Scientist: The target is glutamyl-tRNA amidotransferase from Candidatus Azambacteria.

Target sequence: MEGNLYRKIEADIKHAFKTGDALRRSVLVMLKSAIANKAIENREKDAAPSDQMVQDLVSIEVKRRRDTMAQYEAAGRADLAEKEKQELAILMDFLPQQLTEEEIASLVDLAVLETKAQGEKDFGKVMGALASKIKGRADGAAVSKIVKAKLLG

Starting minibinder: GPPGEAEEAIRLIEREFERRLDELEREEQEFDRAIEEALKALAEDDGDDEALYRLAQIEANGYIYFRRDLSKVVKEFDERLKRVARLLRRLG

Computed backbone of the complex, before any changes:
Amino acid sequence: MEGNLYRKIEADIKHAFKTGDALRRSVLVMLKSAIANKAIENREKDAAPSDQMVQDLVSIEVKRRRDTMAQYEAAGRADLAEKEKQELAILMDFLPQQLTEEEIASLVDLAVLETKAQGEKDFGKVMGALASKIKGRADGAAVSKIVKAKLLG
Amino acid sequence: GPPGEAEEAIRLIEREFERRLDELEREEQEFDRAIEEALKALAEDDGDDEALYRLAQIEANGYIYFRRDLSKVVKEFDERLKRVARLLRRLG
């Protein structure tokens, strides 16, 4: 059934209203608004949002939460970072199981081999080969660091 | 002297930051209360899905504003403290 994740978001919003789960309601309502805005940008406002579109937008929101958490931690505000972490956990329910550090390292090794990468100039090529394999399953910044370390070393 | 002035400046910056965070929290609480009041009114009319979606949109917009404002306040505070810290290193 197409659009399973979008239907789940709508159902979870209604459930969060009925149970008084304000945090989950706020996060999911924000996510639904982001999906609607993206459909308008793509000139697809009448089409049901695909699971891929939903996961792409969730990944963007997850990245924003991680960047904000890092900002708050750098400012010595672990209390504010903790709130972001709680919101992040809600968003993670809509992404597939995350790759372990070992799995990421193995994928990077394979991508370097497949692209015949030899140095930093090949960073984009390696990341391009990884894109579909890590999409929604890994922090892109963490993967980027591993690729850079591999190509320098 | 200069160390005492810098320490006082840090305390003033921290107090200003706390006041601005308290203001954002009060505004968020007032917004949340207004949303809750609207939810109670809609609970007596279970068939008004259009009104529920409009309320959801209002809530999402407020959520985006509060997140953006909070991030700006934290960034501003961090940058001001770093400037004072840099001045202290030059004077010491």

All structures and binding effects here are predictions from scoring modelled interfaces, not measurements.

What happens with Ile35→Leu and Leu39→Thr in the binder's first helix, plus Arg67→Ser in its second?

Colleague: Computed binding goes down. In the parent, Leu39 rests against the target's Phe17 and Arg67 forms salt bridges with its Glu84 and Glu87, while Ile35 has no lasting contact. Threonine is less hydrophobic than leucine and serine is uncharged, so either could cost something, but the mutant's placement is too uncertain to tell.

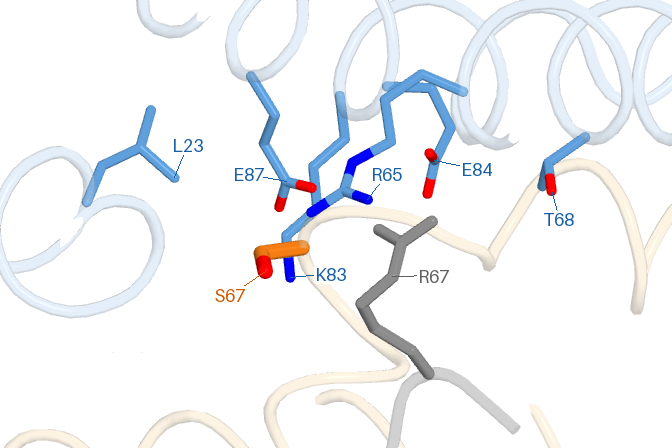
Arg67→Ser overlaid on the parent's pose near target Arg65, Glu84 and Glu87, with the old side chain gray, the new one orange and target residues blue. The close-ups each come from a single predicted structure, whose polar contacts are dashed; the discussion ignores those that don't recur across predictions.

Scientist: What about Ala56→Met, Arg67→Gln and Val74→Leu, all in the second helix?

Colleague: That is a predicted loss, with no reliable pose. The parent's Ala56 sits against target Phe17 and Val29, and its Val74 against Tyr72. Larger side chains may crowd those spots, and glutamine gives up the charge at 67, but these effects can't be separated.

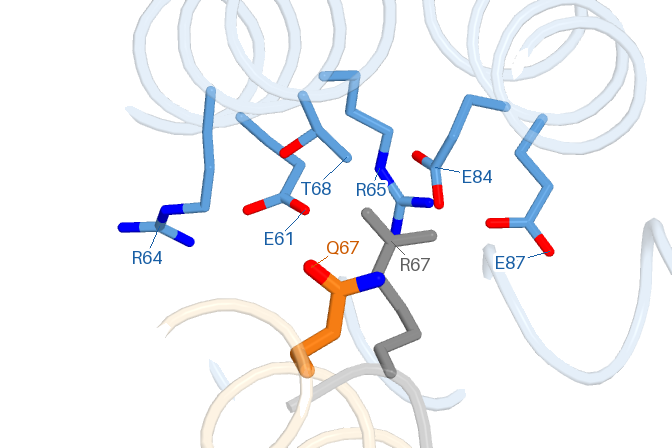
Arg67→Gln with target Arg65, Glu84 and Glu87.

Scientist: And Leu70→Met alone?

Colleague: It is inferior by the score. Leu70 lies against the target's Tyr72 and Leu80. Flexible methionine may fill that hydrophobic patch less well, though the model can't place this mutant with confidence.

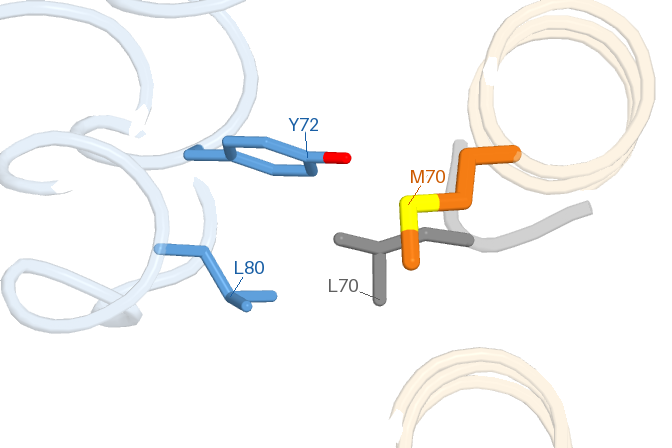
Leu70→Met beside target Tyr72 and Leu80.

Scientist: How do Glu59→Leu, Val74→Ile and Lys75→Arg fare?

Colleague: The mutant is expected to be a weaker binder, and its pose is unresolved. Leucine cannot keep Glu59's salt bridge to target Arg25, which is one possible cause. The other swaps are conservative, at a position touching target Tyr72 and one grazing Gln71.

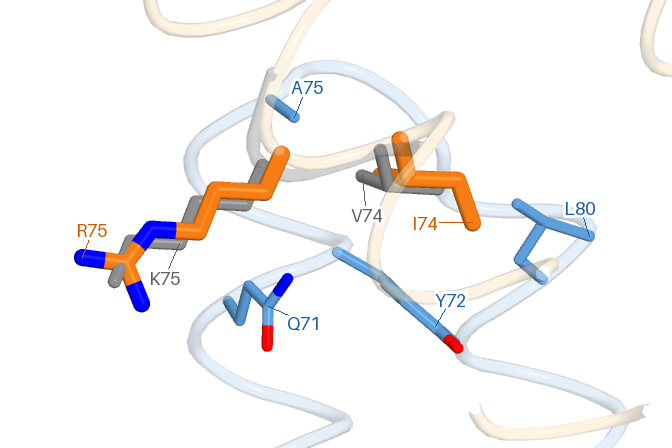
Val74→Ile and Lys75→Arg overlaid on the parent's pose near target Gln71, Tyr72 and Ala75.

Scientist: What does Ser71→Arg do in the second helix?

Colleague: It gives a large predicted gain and becomes the parent. Serine only hydrogen-bonds to the target's Gln71. Arginine keeps a backbone hydrogen bond there and lies along target Thr68 and Tyr72. That added packing plausibly outweighs the contacts lost between binder Tyr63 and target Glu87, and between binder Leu70 and target Leu80.

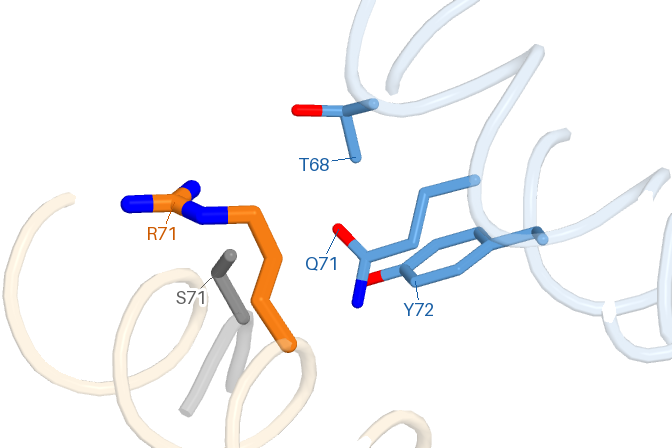
Ser71→Arg with target Thr68, Gln71 and Tyr72.

Scientist: Next, Leu39→Ile, Gln57→Leu, Arg67→Lys and Leu87→Glu?

Colleague: Computed binding goes up, and all four are carried forward. Ile39 still meets target Phe17, and Leu57 offers Val29 a more hydrophobic partner than glutamine did. Lys67 keeps the salt bridges to target Glu84 and Glu87, trading a like-charged neighbour, Lys83, for another, Arg65. The binder's own position 87 stays out of contact, while its Tyr63 regains a hydrogen bond to target Glu87. No single swap can take the credit.

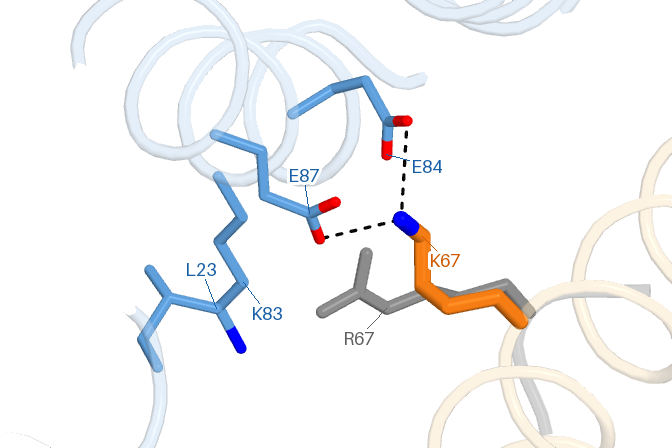
Arg67→Lys with target Lys83, Glu84 and Glu87.

Scientist: What if the binder has Tyr63→Lys?

Colleague: Predicted binding is about the same, so the parent stays. Tyrosine touches target Leu23 and hydrogen-bonds to Glu87, whereas lysine merely brushes Ser26. The binder's Lys67 settles against that glutamate, perhaps compensating.

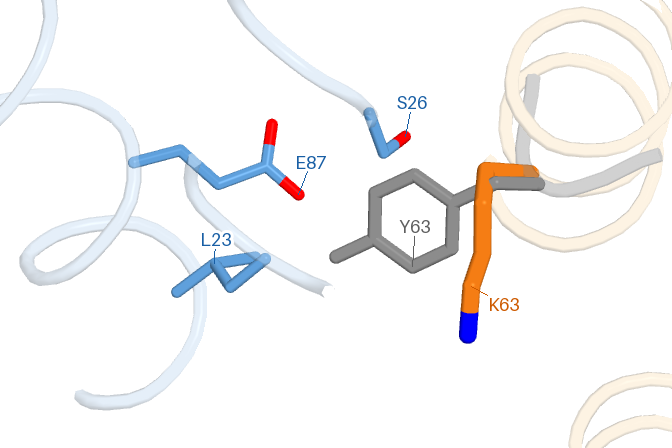
Tyr63→Lys with target Leu23, Ser26 and Glu87.

Scientist: And Tyr63→Arg, with Glu18→Asp and Lys40→Tyr in the first helix?

Colleague: The score shows no real change. Arg63 exchanges tyrosine's contacts for a hydrogen bond to target Ser26. The shorter Asp18 loses the salt bridge to Arg77 in a target loop, and position 40 has no persistent contact either way.

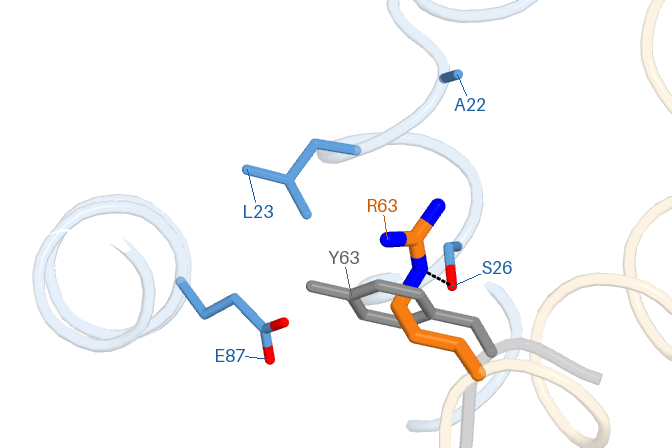
Tyr63→Arg near target Ala22, Leu23, Ser26 and Glu87.

Scientist: Suppose Glu18→Asp and Tyr63→Arg come with Glu27→Ala instead?

Colleague: That mutant also scores level with the parent, and neither is kept. Position 27 makes no stable contact, Asp18 again misses target Arg77, and Arg63 only skims Leu23, Ser26 and Glu87. Both the tyrosine and the bridge from position 18 look dispensable.

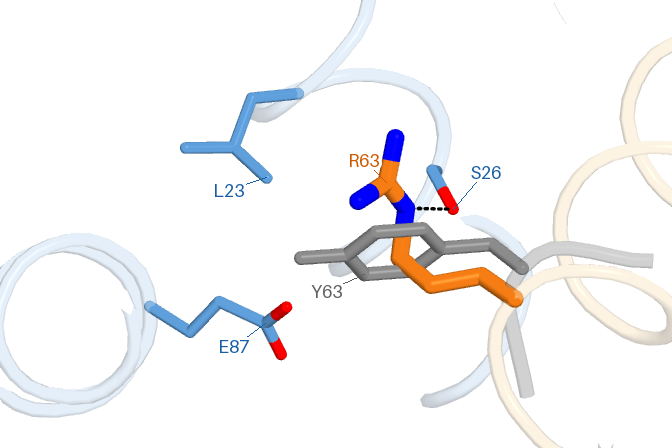
Tyr63→Arg with target Leu23, Ser26 and Glu87.

Scientist: How about Asp78→Ile, further along the second helix?

Colleague: The predicted loss is large. Aspartate touches target Ala75, while isoleucine touches both Ala75 and Gln71. Binder Glu18 loses its bridge to target Arg77, but that was tolerated in the previous two mutants, so the contacts don't explain the drop.

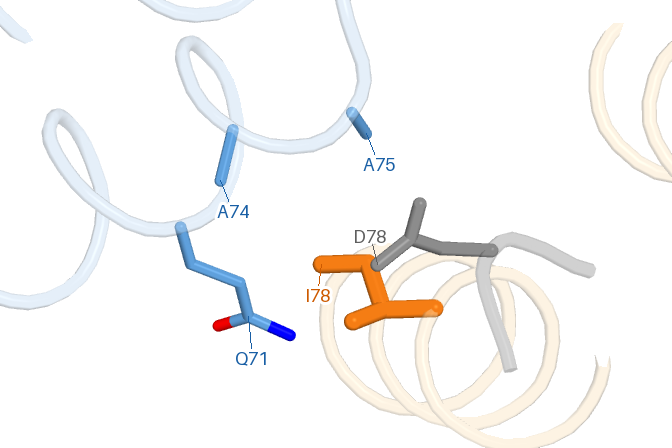
Asp78→Ile beside target Gln71, Ala74 and Ala75.

Scientist: What comes of Glu36→Pro, Glu59→Met and Ala60→Arg?

Colleague: Computed binding falls sharply, and no trustworthy pose emerges. Both binder glutamates pair with target Arg25 in the parent, and Ala60 nestles against Ser26, Val29 and Met30. Losing those charges, putting proline in the first helix and forcing arginine into a small space could each contribute.

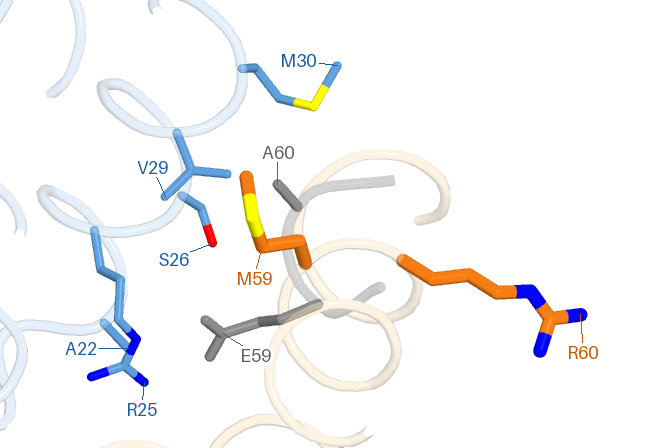
Ala60→Arg and Glu59→Met overlaid on the parent's pose near target Arg25, Ser26, Val29 and Met30.

Scientist: And Leu21→Gln, Arg71→Trp and Val74→Asp?

Colleague: This is expected to be a far weaker binder, with no dependable placement. In the parent, Leu21 just reaches target Arg77, Arg71 lies along Thr68 and Tyr72, and Val74 also meets Tyr72. Aspartate would put a charge against that ring and tryptophan may be too bulky, but neither is tested alone.

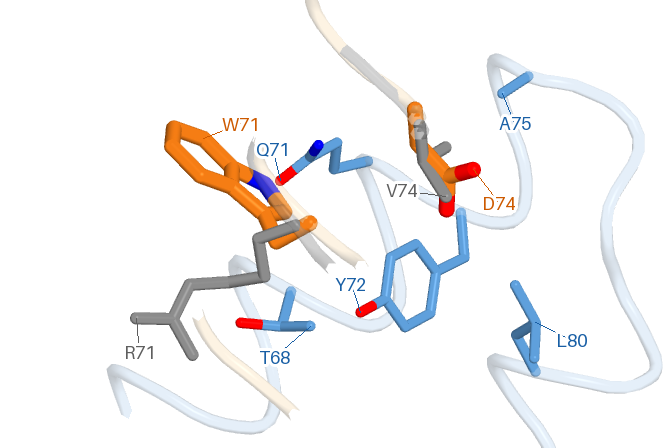
Arg71→Trp and Val74→Asp overlaid on the parent's pose near target Thr68, Gln71 and Tyr72.

Scientist: What about Tyr63→Arg, Asp78→Leu and Ala85→Arg?

Colleague: The mutant is superior by the score and becomes the parent. The pose shifts: Arg63 leaves tyrosine's partners for target Met30, despite the like charge of nearby Arg25. Leu78 covers target Gln71 and Ala74 as well as Ala75, and position 85 stays off the interface. The binder's Leu21 and Glu25 now engage target Arg77, while its Tyr53 and Ala56 lose some packing. Leucine's broader contact may help, but isoleucine also added contact and scored poorly, so the cause remains open.

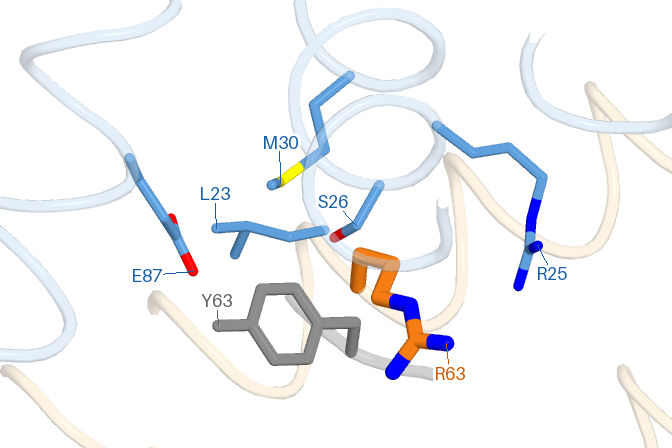
Tyr63→Arg with target Leu23, Arg25, Met30 and Glu87.

Scientist: Now Glu28→Asp, Glu36→Asp, Asp49→Glu and Glu59→Ala?

Colleague: Computed binding drops steeply. Asp28 gains a salt bridge to target Lys83 and Asp36 keeps the one to Arg25. However, Glu49 all but loses Lys14, and Ala59 gives up both its bridge to Arg25 and its packing on Val29. Every mutant lacking Glu59 has scored lower, which suggests it matters, though it never changes alone.

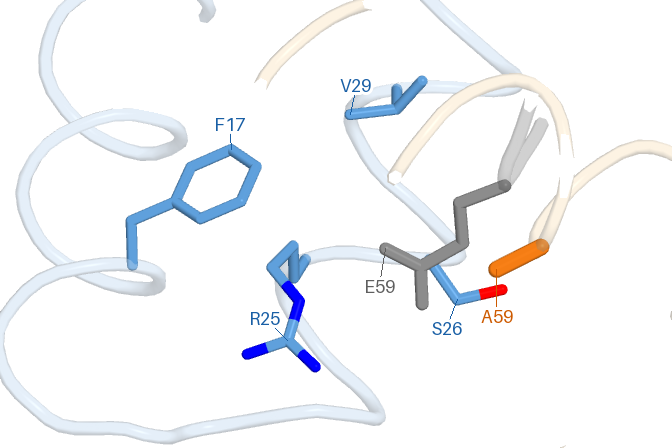
Glu59→Ala near target Phe17, Arg25 and Val29.

Scientist: How do Glu25→Lys, Tyr53→Val, Ala60→Gly and Arg71→Phe compare?

Colleague: Predicted binding is essentially unchanged, and the parent stays. Lys25 loses the bridge to target Arg77, Val53 grazes Lys32 as tyrosine did, and Gly60 loosens the contact with Val29. Phe71 keeps the packing on target Thr68, adds Gln71 and removes a positive charge near Arg64. Binder Leu57 and Asn61 also gain backbone hydrogen bonds with target Ser33, so gains and losses may cancel.

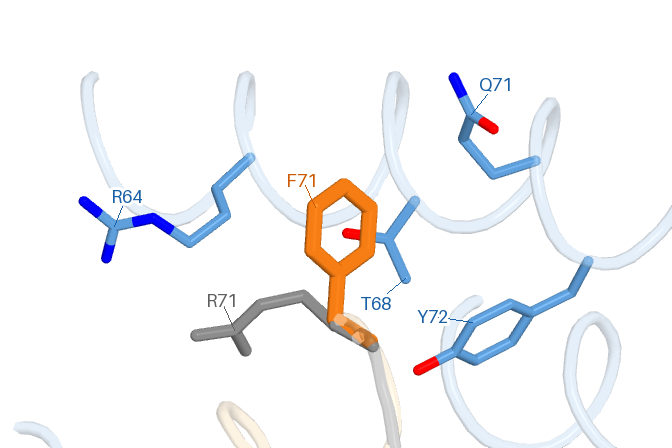
Arg71→Phe with target Arg64, Thr68, Gln71 and Tyr72.

Scientist: And Leu78→Val by itself?

Colleague: It ties with the parent by the score and isn't kept. Valine still covers target Ala74 and Ala75 but no longer reaches Gln71, so that contact seems optional. Valine is also beta-branched like isoleucine, so branching alone is unlikely to explain the earlier loss here.

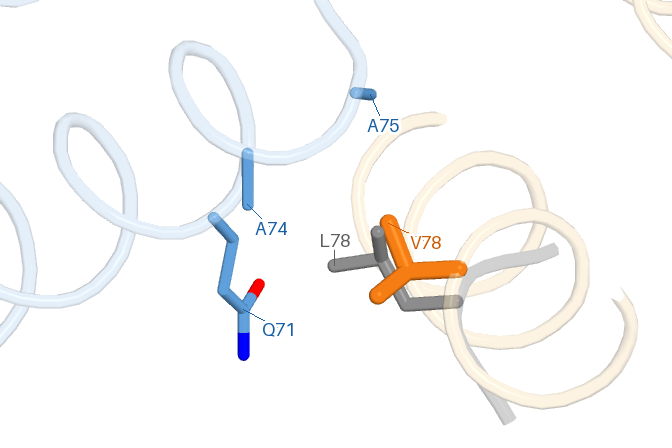
Leu78→Val beside target Gln71, Ala74 and Ala75.

Scientist: What does Arg71→Leu do?

Colleague: It brings a large predicted loss. Leucine touches target Gln71 but not Thr68, which both arginine and phenylalanine reach, so packing there may matter more than charge. At the far end of the interface, binder Asp49 and Leu52 also let go of target Lys14.

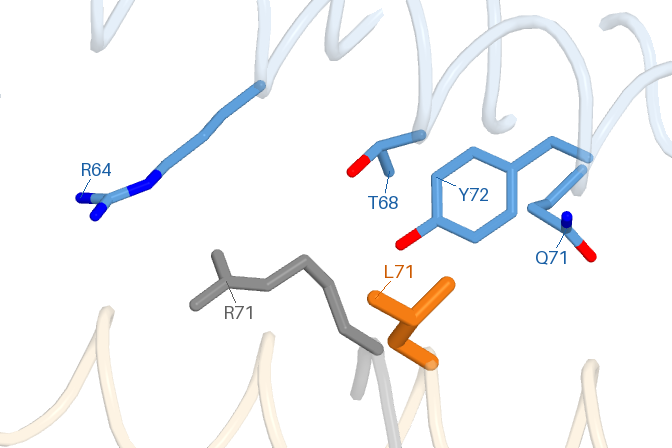
Arg71→Leu with target Arg64, Thr68, Gln71 and Tyr72.

Scientist: Which design is best overall?

Colleague: The one carrying Leu39→Ile, Gln57→Leu, Tyr63→Arg, Arg67→Lys, Ser71→Arg, Asp78→Leu, Ala85→Arg and Leu87→Glu. It is expected to be a much stronger binder than the start, and its interface is modelled with confidence.

Final sequence: GPPGEAEEAIRLIEREFERRLDELEREEQEFDRAIEEAIKALAEDDGDDEALYRLALIEANGRIYFKRDLRKVVKEFLERLKRVRRELRRLG

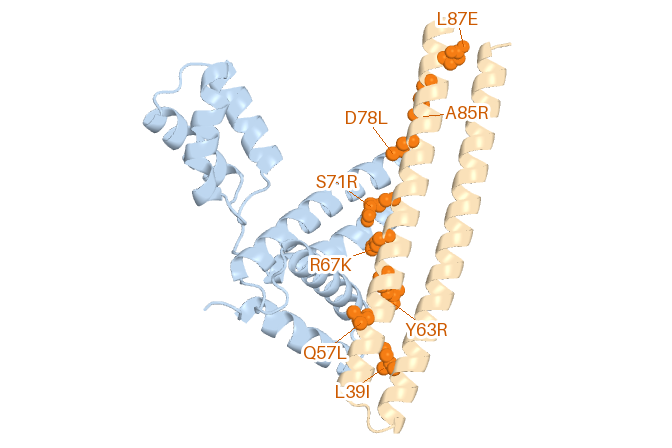
The final complex, with the target pale blue, the binder pale orange and side chains that differ from the start as orange spheres.

Scientist: So what does this target want from a binder?

Colleague: The predictions most clearly favor a side chain at binder position 71 that reaches target Thr68: arginine, or possibly phenylalanine, rather than serine or leucine. They also prefer leucine to methionine at 70, against target Tyr72 and Leu80. At 78, leucine or valine suits the target's Ala74 and Ala75, although isoleucine scored poorly in an earlier parent.

Evidence from combined swaps is less certain. It favors a positive residue at 67 for target Glu84 and Glu87, and acids at 36, 49 and 59 for Arg25 and Lys14. Hydrophobic residues at 39, 52 and 55 surround target Phe17, and valine at 74 meets Tyr72. Position 63 is tolerant. The changes to avoid are neutralizing 59 or 67, adding bulk at 56 or 60, placing a charge at 74 and putting proline in the first helix.